A nanobody against a Polaribacter nucleotidyltransferase family protein

The surface covered by the binder was a patchwork of loops, strands and helices on a nucleotidyltransferase family protein from Polaribacter, with both hydrophobic and charged side chains. All structures and outcomes described here were computed, and none was measured in an experiment.

Target sequence: MSKIAIVILAAGKSQRMGFAKQIIKINNEPLLKITLDKIESISDDTYCVLGANKDLILEEIHFNNTVVIDNLNYEKGLSSSISTCIEFFEKKNLNYDGVLFVLGDQPAIENEYFSSIINTFNEHKTKIIATNYDGKAGVPALFPKSFFKELKIIKGDKGAREILKNKPKSIIFESFKTNLVDIDTRKDLIDYNK

Starting nanobody: QVQLQESGGGLEQAGDSLRLSCAASGLLLGVLASGWFRQAPGKEREFVAYIFTIGGDTYYTNSVKGRFTISRDNAKNTVYLQMNSLKPEDTAVYYCARILSEGAGLGDDDDDYWGQGTQVTVSS

Predicted starting complex, target first:
Amino acid sequence: MSKIAIVILAAGKSQRMGFAKQIIKINNEPLLKITLDKIESISDDTYCVLGANKDLILEEIHFNNTVVIDNLNYEKGLSSSISTCIEFFEKKNLNYDGVLFVLGDQPAIENEYFSSIINTFNEHKTKIIATNYDGKAGVPALFPKSFFKELKIIKGDKGAREILKNKPKSIIFESFKTNLVDIDTRKDLIDYNK
Amino acid sequence: QVQLQESGGGLEQAGDSLRLSCAASGLLLGVLASGWFRQAPGKEREFVAYIFTIGGDTYYTNSVKGRFTISRDNAKNTVYLQMNSLKPEDTAVYYCARILSEGAGLGDDDDDYWGQGTQVTVSS
Repeated sequence: MSKIAIVILAAGKSQRMGFAKQIIKINNEPLLKITLDKIESISDDTYCVLGANKDLILEEIHFNNTVVIDNLNYEKGLSSSISTCIEFFEKKNLNYDGVLFVLGDQPAIENEYFSSIINTFNEHKTKIIATNYDGKAGVPALFPKSFFKELKIIKGDKGAREILKNKPKSIIFESFKTNLVDIDTRKDLIDYNK
Repeated sequence: QVQLQESGGGLEQAGDSLRLSCAASGLLLGVLASGWFRQAPGKEREFVAYIFTIGGDTYYTNSVKGRFTISRDNAKNTVYLQMNSLKPEDTAVYYCARILSEGAGLGDDDDDYWGQGTQVTVSS
């Protein structure tokens, strides 16, 4: 059984939305909390990277067993959150076999999908298990420990996207279906999974 | 390929109403919210309204609250902006957008889908 850290990436400023999206209510729940509750339901090894809006988020959302990682470099983009996460594991001597990155703003993705990615990784421990966005690999994505050095040194605009783009033979797309489409097509996705 | 097409813009008198439409074609993945933005001459583009994919909650910039209503027709894959009690200050190019979850491709933002814009002009 592999030891996997589940990490919510939620350090962004939400600049294009003009407010802190992490605490906006969706069906009366803060957006970030919806995902937080799902990952906590399946693992005790849960982390959330915060940066922009950290104080507002901590006022509104209780992080039970989930460890908050403070990314002071959040203005450098998503790559800084990923590298900060890996550096945190090293500083705390946390020895994970892989890291599952998830986004704090995809509330339609159910906890069964996260569990399925972890199960797929247990069968393919040298592969990145990625979500399929019409042939493009994306998050949620589970990276084996063998990628941690590369994840740690990513900087600027290049980000971990180049790993997903340039290493197609290292990637398995998760076959368990999840709702990545507009809410209007959620019924079609559910029917497809029957 | 995802494409967004705005329609319904035009010239109106202050106090009148106008309804903008934004139809999407192609497969939309990872959409957090659908929305409208506007850009007046010499100004930066500003958010007008959002409707969230999950739950359908709506948000408006302060200057349009109570006058504008965002809605959607799921069967037509179309988002609407009902613009009532128009003011000359509402004059702008209106862009519709589908706002993606931030960081889905593990890179910096800019993967949102945008329409080409439709002009709304409100005369006094």

Numbering runs sequentially along each chain, with no antibody scheme. Every swap was made in the binder, and each round was built on and compared with the best design so far, called the reference.

The first round swapped L to F at position 29 and V to H at position 31, in CDR1. The starting design had no reliable pose from which to read contacts. Set against it, the variant was predicted to bind better, and it became the reference. F29 lay against the target's Y133, D134, L180 and V181, while H31 grazed the target's D182. An aromatic ring plausibly suited that partly hydrophobic patch, although this round could not separate the swaps.

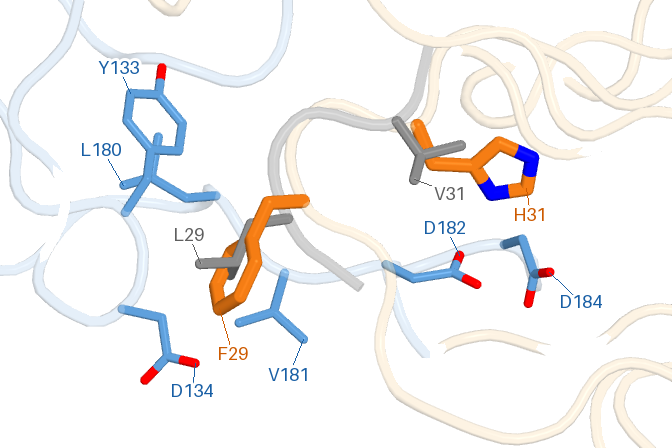
L to F at position 29 and V to H at position 31 near target Y133, L180, V181 and D182, with old side chains gray, new ones orange and target residues blue. Only one of the repeated predictions is pictured each time, with dashes for its possible hydrogen bonds; a bond that most other predictions lack is treated as absent in the text.

Round two swapped L to G at position 28, D to N at position 57, Y to I at position 59 and G to Y at position 103. On the target, L28 had brushed L180 to D182, D57 had hydrogen-bonded to the N27 backbone, Y59 had met I24 and the K25 backbone, and G103 had skimmed L78, L103 and V139. Predicted binding remained comparable, and the reference stood. In a shifted pose, N57 bonded to the target's K25 backbone, I59 met its F19 and I24, and Y103 reached its Y133. Lost backbone bonds from binder positions 104 and 105 may have offset these gains.

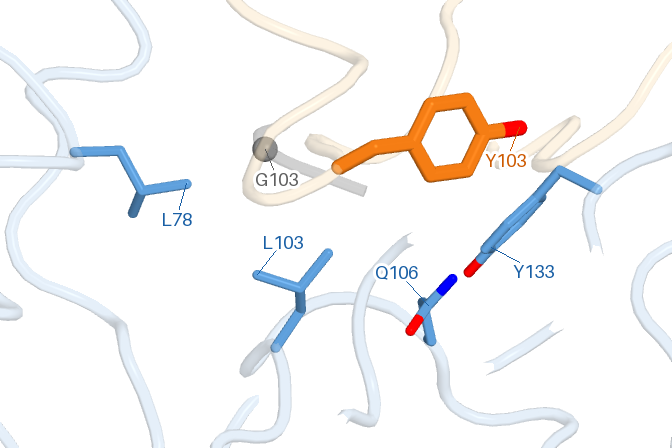
G to Y at position 103, with target L78, L103, Q106 and Y133.

Round three swapped L to F at position 100 and D to S at position 112. Both old residues had held the target's R16, L100 through a backbone hydrogen bond and D112 through a salt bridge. The variant was a worse predicted binder than the reference and had no dependable pose. Removing the charge partner of R16 was a plausible cause, though the bulkier ring could also have contributed.

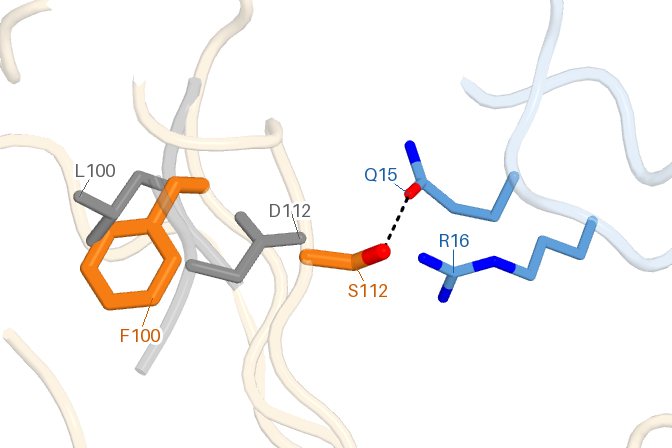
L to F at position 100 and D to S at position 112, with target Q15 and R16.

Round four swapped L to K at position 27, Y to T at position 50, G to P at position 105 and G to A at position 107. L27 had lacked a steady partner. Y50 had rested on the target's M17 and F19 and bonded to its R16 and M17 backbone, G105 had bonded to its R161, and G107 had made only glancing contacts. The model indicated a loss in affinity. K27 formed a salt bridge with the target's D134 and P105 met its Y133 and G138, but T50 scarcely reached M17 and F19, and the binder's A104 lost its backbone bond to the target's V139. The smaller side chain at 50 and a stiffer CDR3 may have outweighed the new bridge.

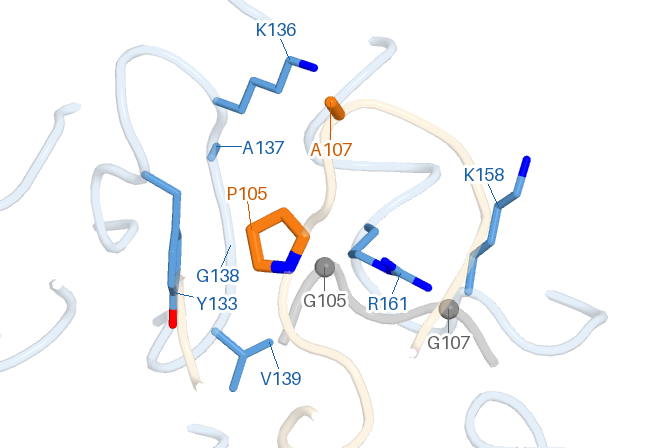
G to P at position 105 and G to A at position 107, with target Y133, K136, G138 and R161.

Round five swapped Y to L at position 50, I to Y at position 99, A to L at position 104 and D to I at position 109. Besides the Y50 contacts just described, I99 had grazed the target's R16, A104 had engaged its Y133 and V139, and D109 had paired with its R161. This variant was expected to bind far more weakly, and no clear pose emerged. Losing a hydroxyl and a salt bridge while adding bulk offered several explanations, none isolated.

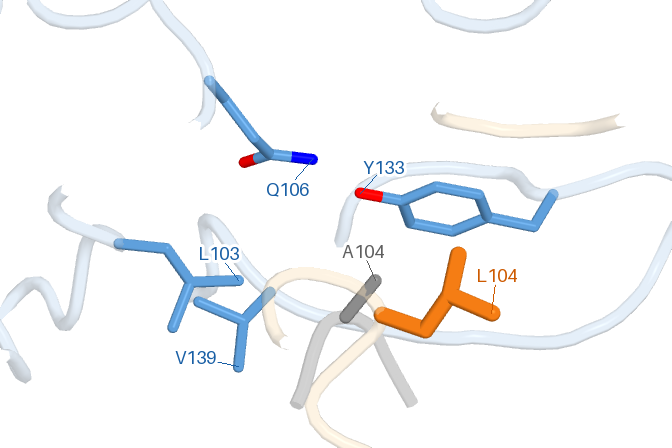
A to L at position 104, with target L103, Q106, Y133 and V139.

Round six swapped only G to Y at position 105, where the glycine backbone had bonded to the target's R161. Predicted binding was indistinguishable from that of the reference, which was retained. The ring settled against the target's Y133 and K136, apparently trading a hydrogen bond for packing of similar worth.

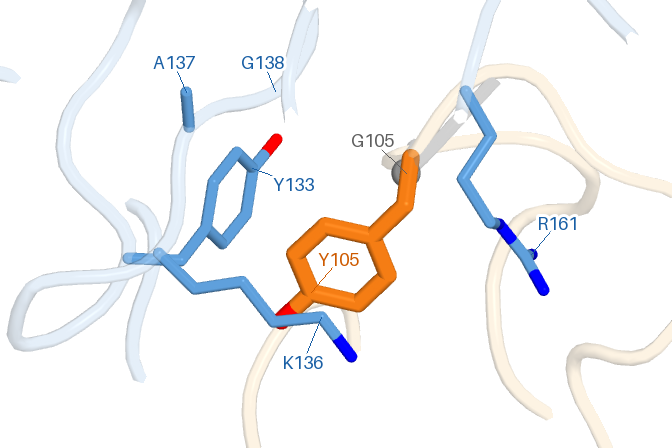
G to Y at position 105, with target Y133, K136 and R161.

Round seven swapped L to R at position 28, I to R at position 54, S to R at position 101 and L to I at position 106. L28 had been peripheral, I54 had rested on the target's I26, P107 and A108, and S101 on its D105. L106 had nestled among its L78, V139, F143, A160, R161 and L164. Predicted binding deteriorated sharply, leaving no trustworthy pose. Charge on the nonpolar patch at 54, or altered branching at 106, could have been responsible.

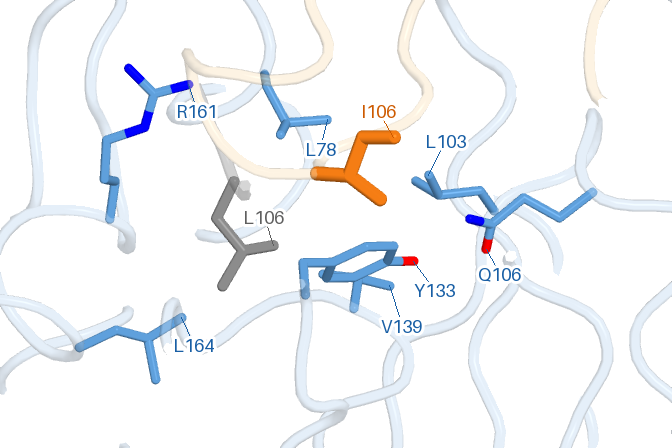
L to I at position 106, with target L78, V139, R161 and L164.

Round eight swapped T to R at position 53 and L to H at position 100. T53 had lightly touched the target's D182 and I183, and L100 had bonded to its R16. The variant was a far worse predicted binder, with no settled pose. The old contacts did not explain this, since arginine might have suited the nearby acid and histidine could still offer a backbone bond.

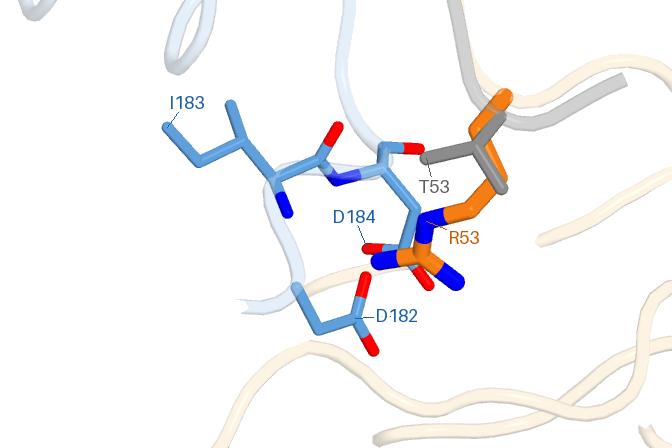
T to R at position 53, with target D182, I183 and D184.

Round nine swapped F to S at position 29 and A to S at position 104. Both old side chains had leaned on the target's Y133, with F29 also covering its D134, L180 and V181. The model showed a large loss in affinity and no reliable pose. Small polar serines probably served this patch poorly, though their shares of the loss were unknown.

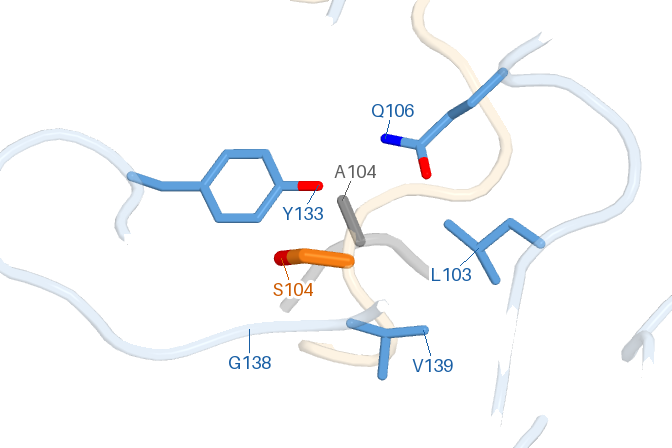
A to S at position 104, with target Y133, G138 and V139.

Round ten swapped F to L at position 52, whose ring had lain across the target's M17, I24 and I26. The variant was expected to bind more weakly, and its placement became uncertain. Because leucine is also hydrophobic, the ring's size and flat shape probably mattered.

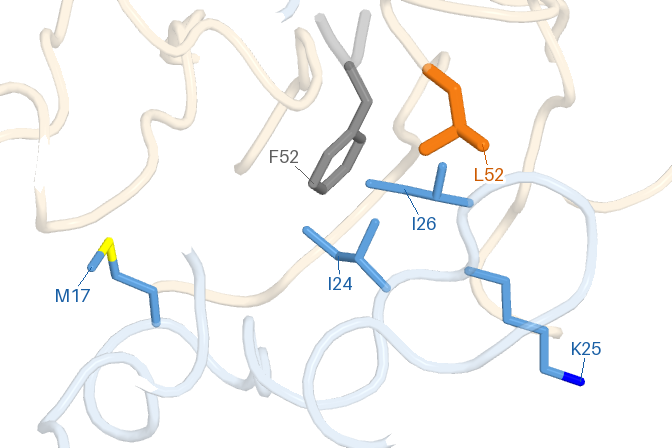
F to L at position 52, with target M17, I24 and I26.

Round eleven swapped L to I at position 27, which had no steady partner, and I to N at position 54, which had covered the target's I26, P107 and A108. Predicted binding was far inferior to that of the reference, without a credible pose. A polar amide on a nonpolar patch was the likelier cause, consistent with round seven but again not isolated.

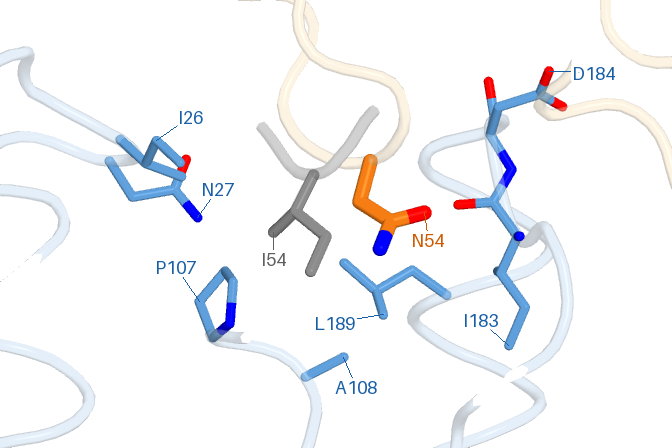
I to N at position 54, with target I26, P107 and A108.

Round twelve swapped F to L at position 29, restoring the original residue at the patch around the target's Y133 and V181. Modelled binding deteriorated, and the pose was no longer well defined. H31 was still present, so the ring evidently contributed to the first round's gain, probably by covering more surface than leucine.

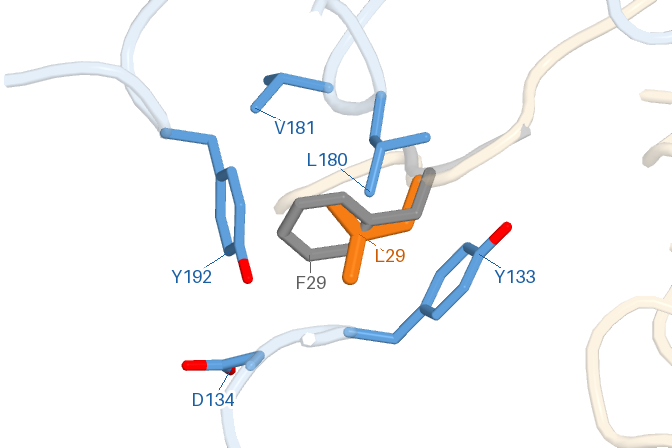
F to L at position 29, with target Y133, D134, L180 and V181.

Round thirteen swapped L to R at position 27, where leucine had made no lasting contact. The variant was a better predicted binder and became the reference. R27 formed salt bridges with the target's D182 and D184, despite lying near its positive R186, and the binder's L28 and G30 gained backbone bonds to the target's I183 and V181. Charge pairing seemed to draw CDR1 against this acidic loop.

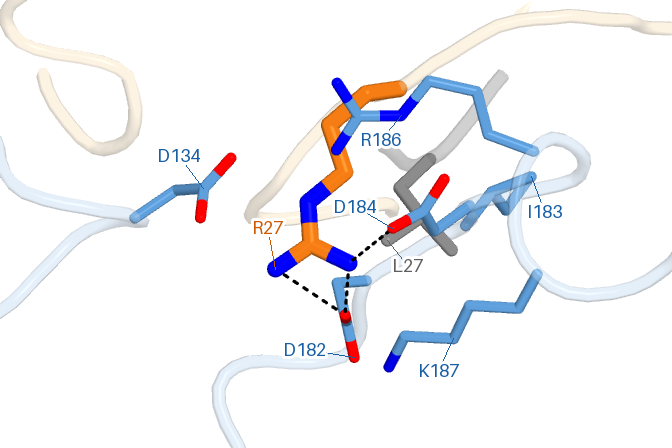
L to R at position 27, with target D182, D184 and R186.

Round fourteen swapped L to I at position 28, G to L at position 30, I to Y at position 54 and G to Y at position 105. L28 had bonded to the target's I183 backbone, G30 to its L180 and V181 backbone, and I54 had covered its I26, P107 and A108. G105 by now had no steady partner. The model showed a gain in affinity, and all four swaps were carried forward. L30 and Y105 both met the target's Y133, and Y54 extended to its I34, while I28 made only light contact and R27 lost its bridge to the target's D182. Broader packing probably paid for the losses, but no swap could claim the credit, and Y105 alone had earlier been neutral.

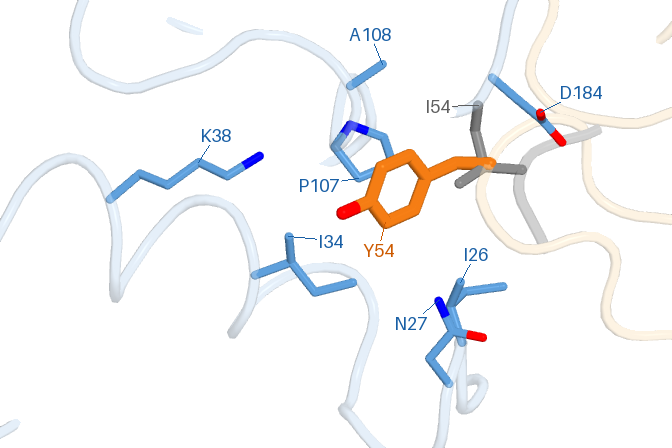
I to Y at position 54, with target I26, I34, P107 and A108.

Round fifteen swapped S to M at position 34, which had no steady contact with the target. The variant was expected to bind far more weakly. M34 found no partner either, but the pose shifted and CDR3 lost contacts with the target's R16, K136 and R161. The longer side chain may have crowded the binder's own loops.

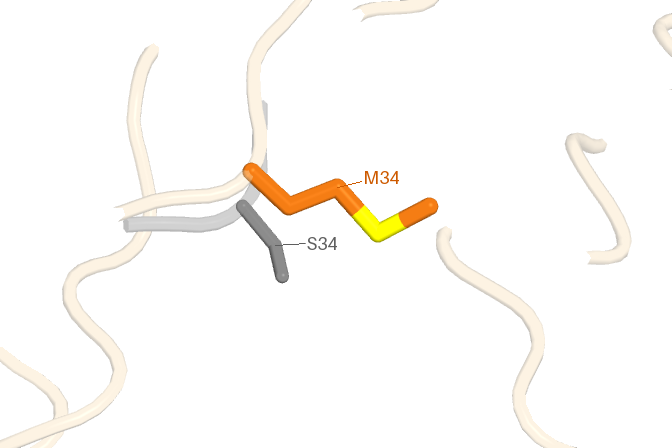
S to M at position 34, with no target residue close enough to be drawn.

Round sixteen swapped G to L at position 103 and L to E at position 106. G103 had skimmed the target's L78, L103 and V139, while L106 had filled the pocket lined by its L78, I82, V139, F143, A160 and L164. Predicted binding was far inferior to that of the reference. The new leucine made only slight contact, E106 lay against the target's R161 instead of the pocket lining, and the binder's D110 lost its bridge to the target's K136. A carboxylate probably could not replace leucine in so hydrophobic a site.

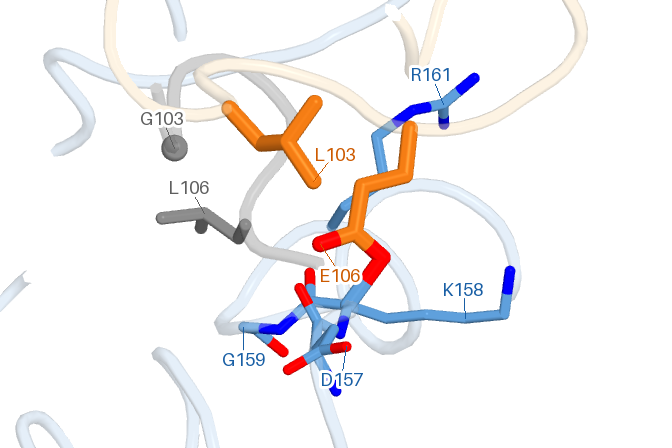
G to L at position 103 and L to E at position 106, with target D157, K158, G159 and R161.

The best design was therefore that of round fourteen, carrying R27, I28, F29, L30, H31, Y54 and Y105. It was predicted to bind far better than the start, with a moderately confident interface.

Final nanobody: QVQLQESGGGLEQAGDSLRLSCAASGRIFLHLASGWFRQAPGKEREFVAYIFTYGGDTYYTNSVKGRFTISRDNAKNTVYLQMNSLKPEDTAVYYCARILSEGAYLGDDDDDYWGQGTQVTVSS

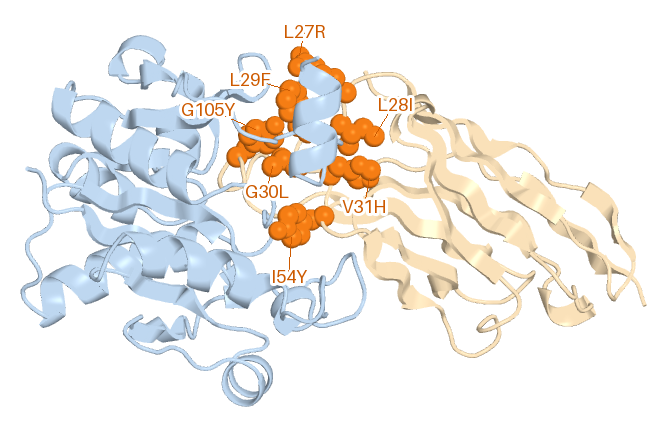
The whole final complex, with the target pale blue, the binder pale orange and side chains that differ from the start as orange spheres.

The predictions favored aromatic rings at binder positions 29 and 52, facing the target's Y133 and V181 patch and its M17, I24 and I26 patch, and arginine at 27, which finally paired with the target's D134. With less isolated evidence, they favored tyrosine at 50, a large hydrophobic or aromatic residue at 54, leucine in the pocket at 106, and aspartates at 108, 110 and 112 opposite the target's K165, K136 and R16. They argued against shrinking the rings, placing polar or charged groups on the hydrophobic patches, and adding bulk at position 34, even though it made no steady contact with the target.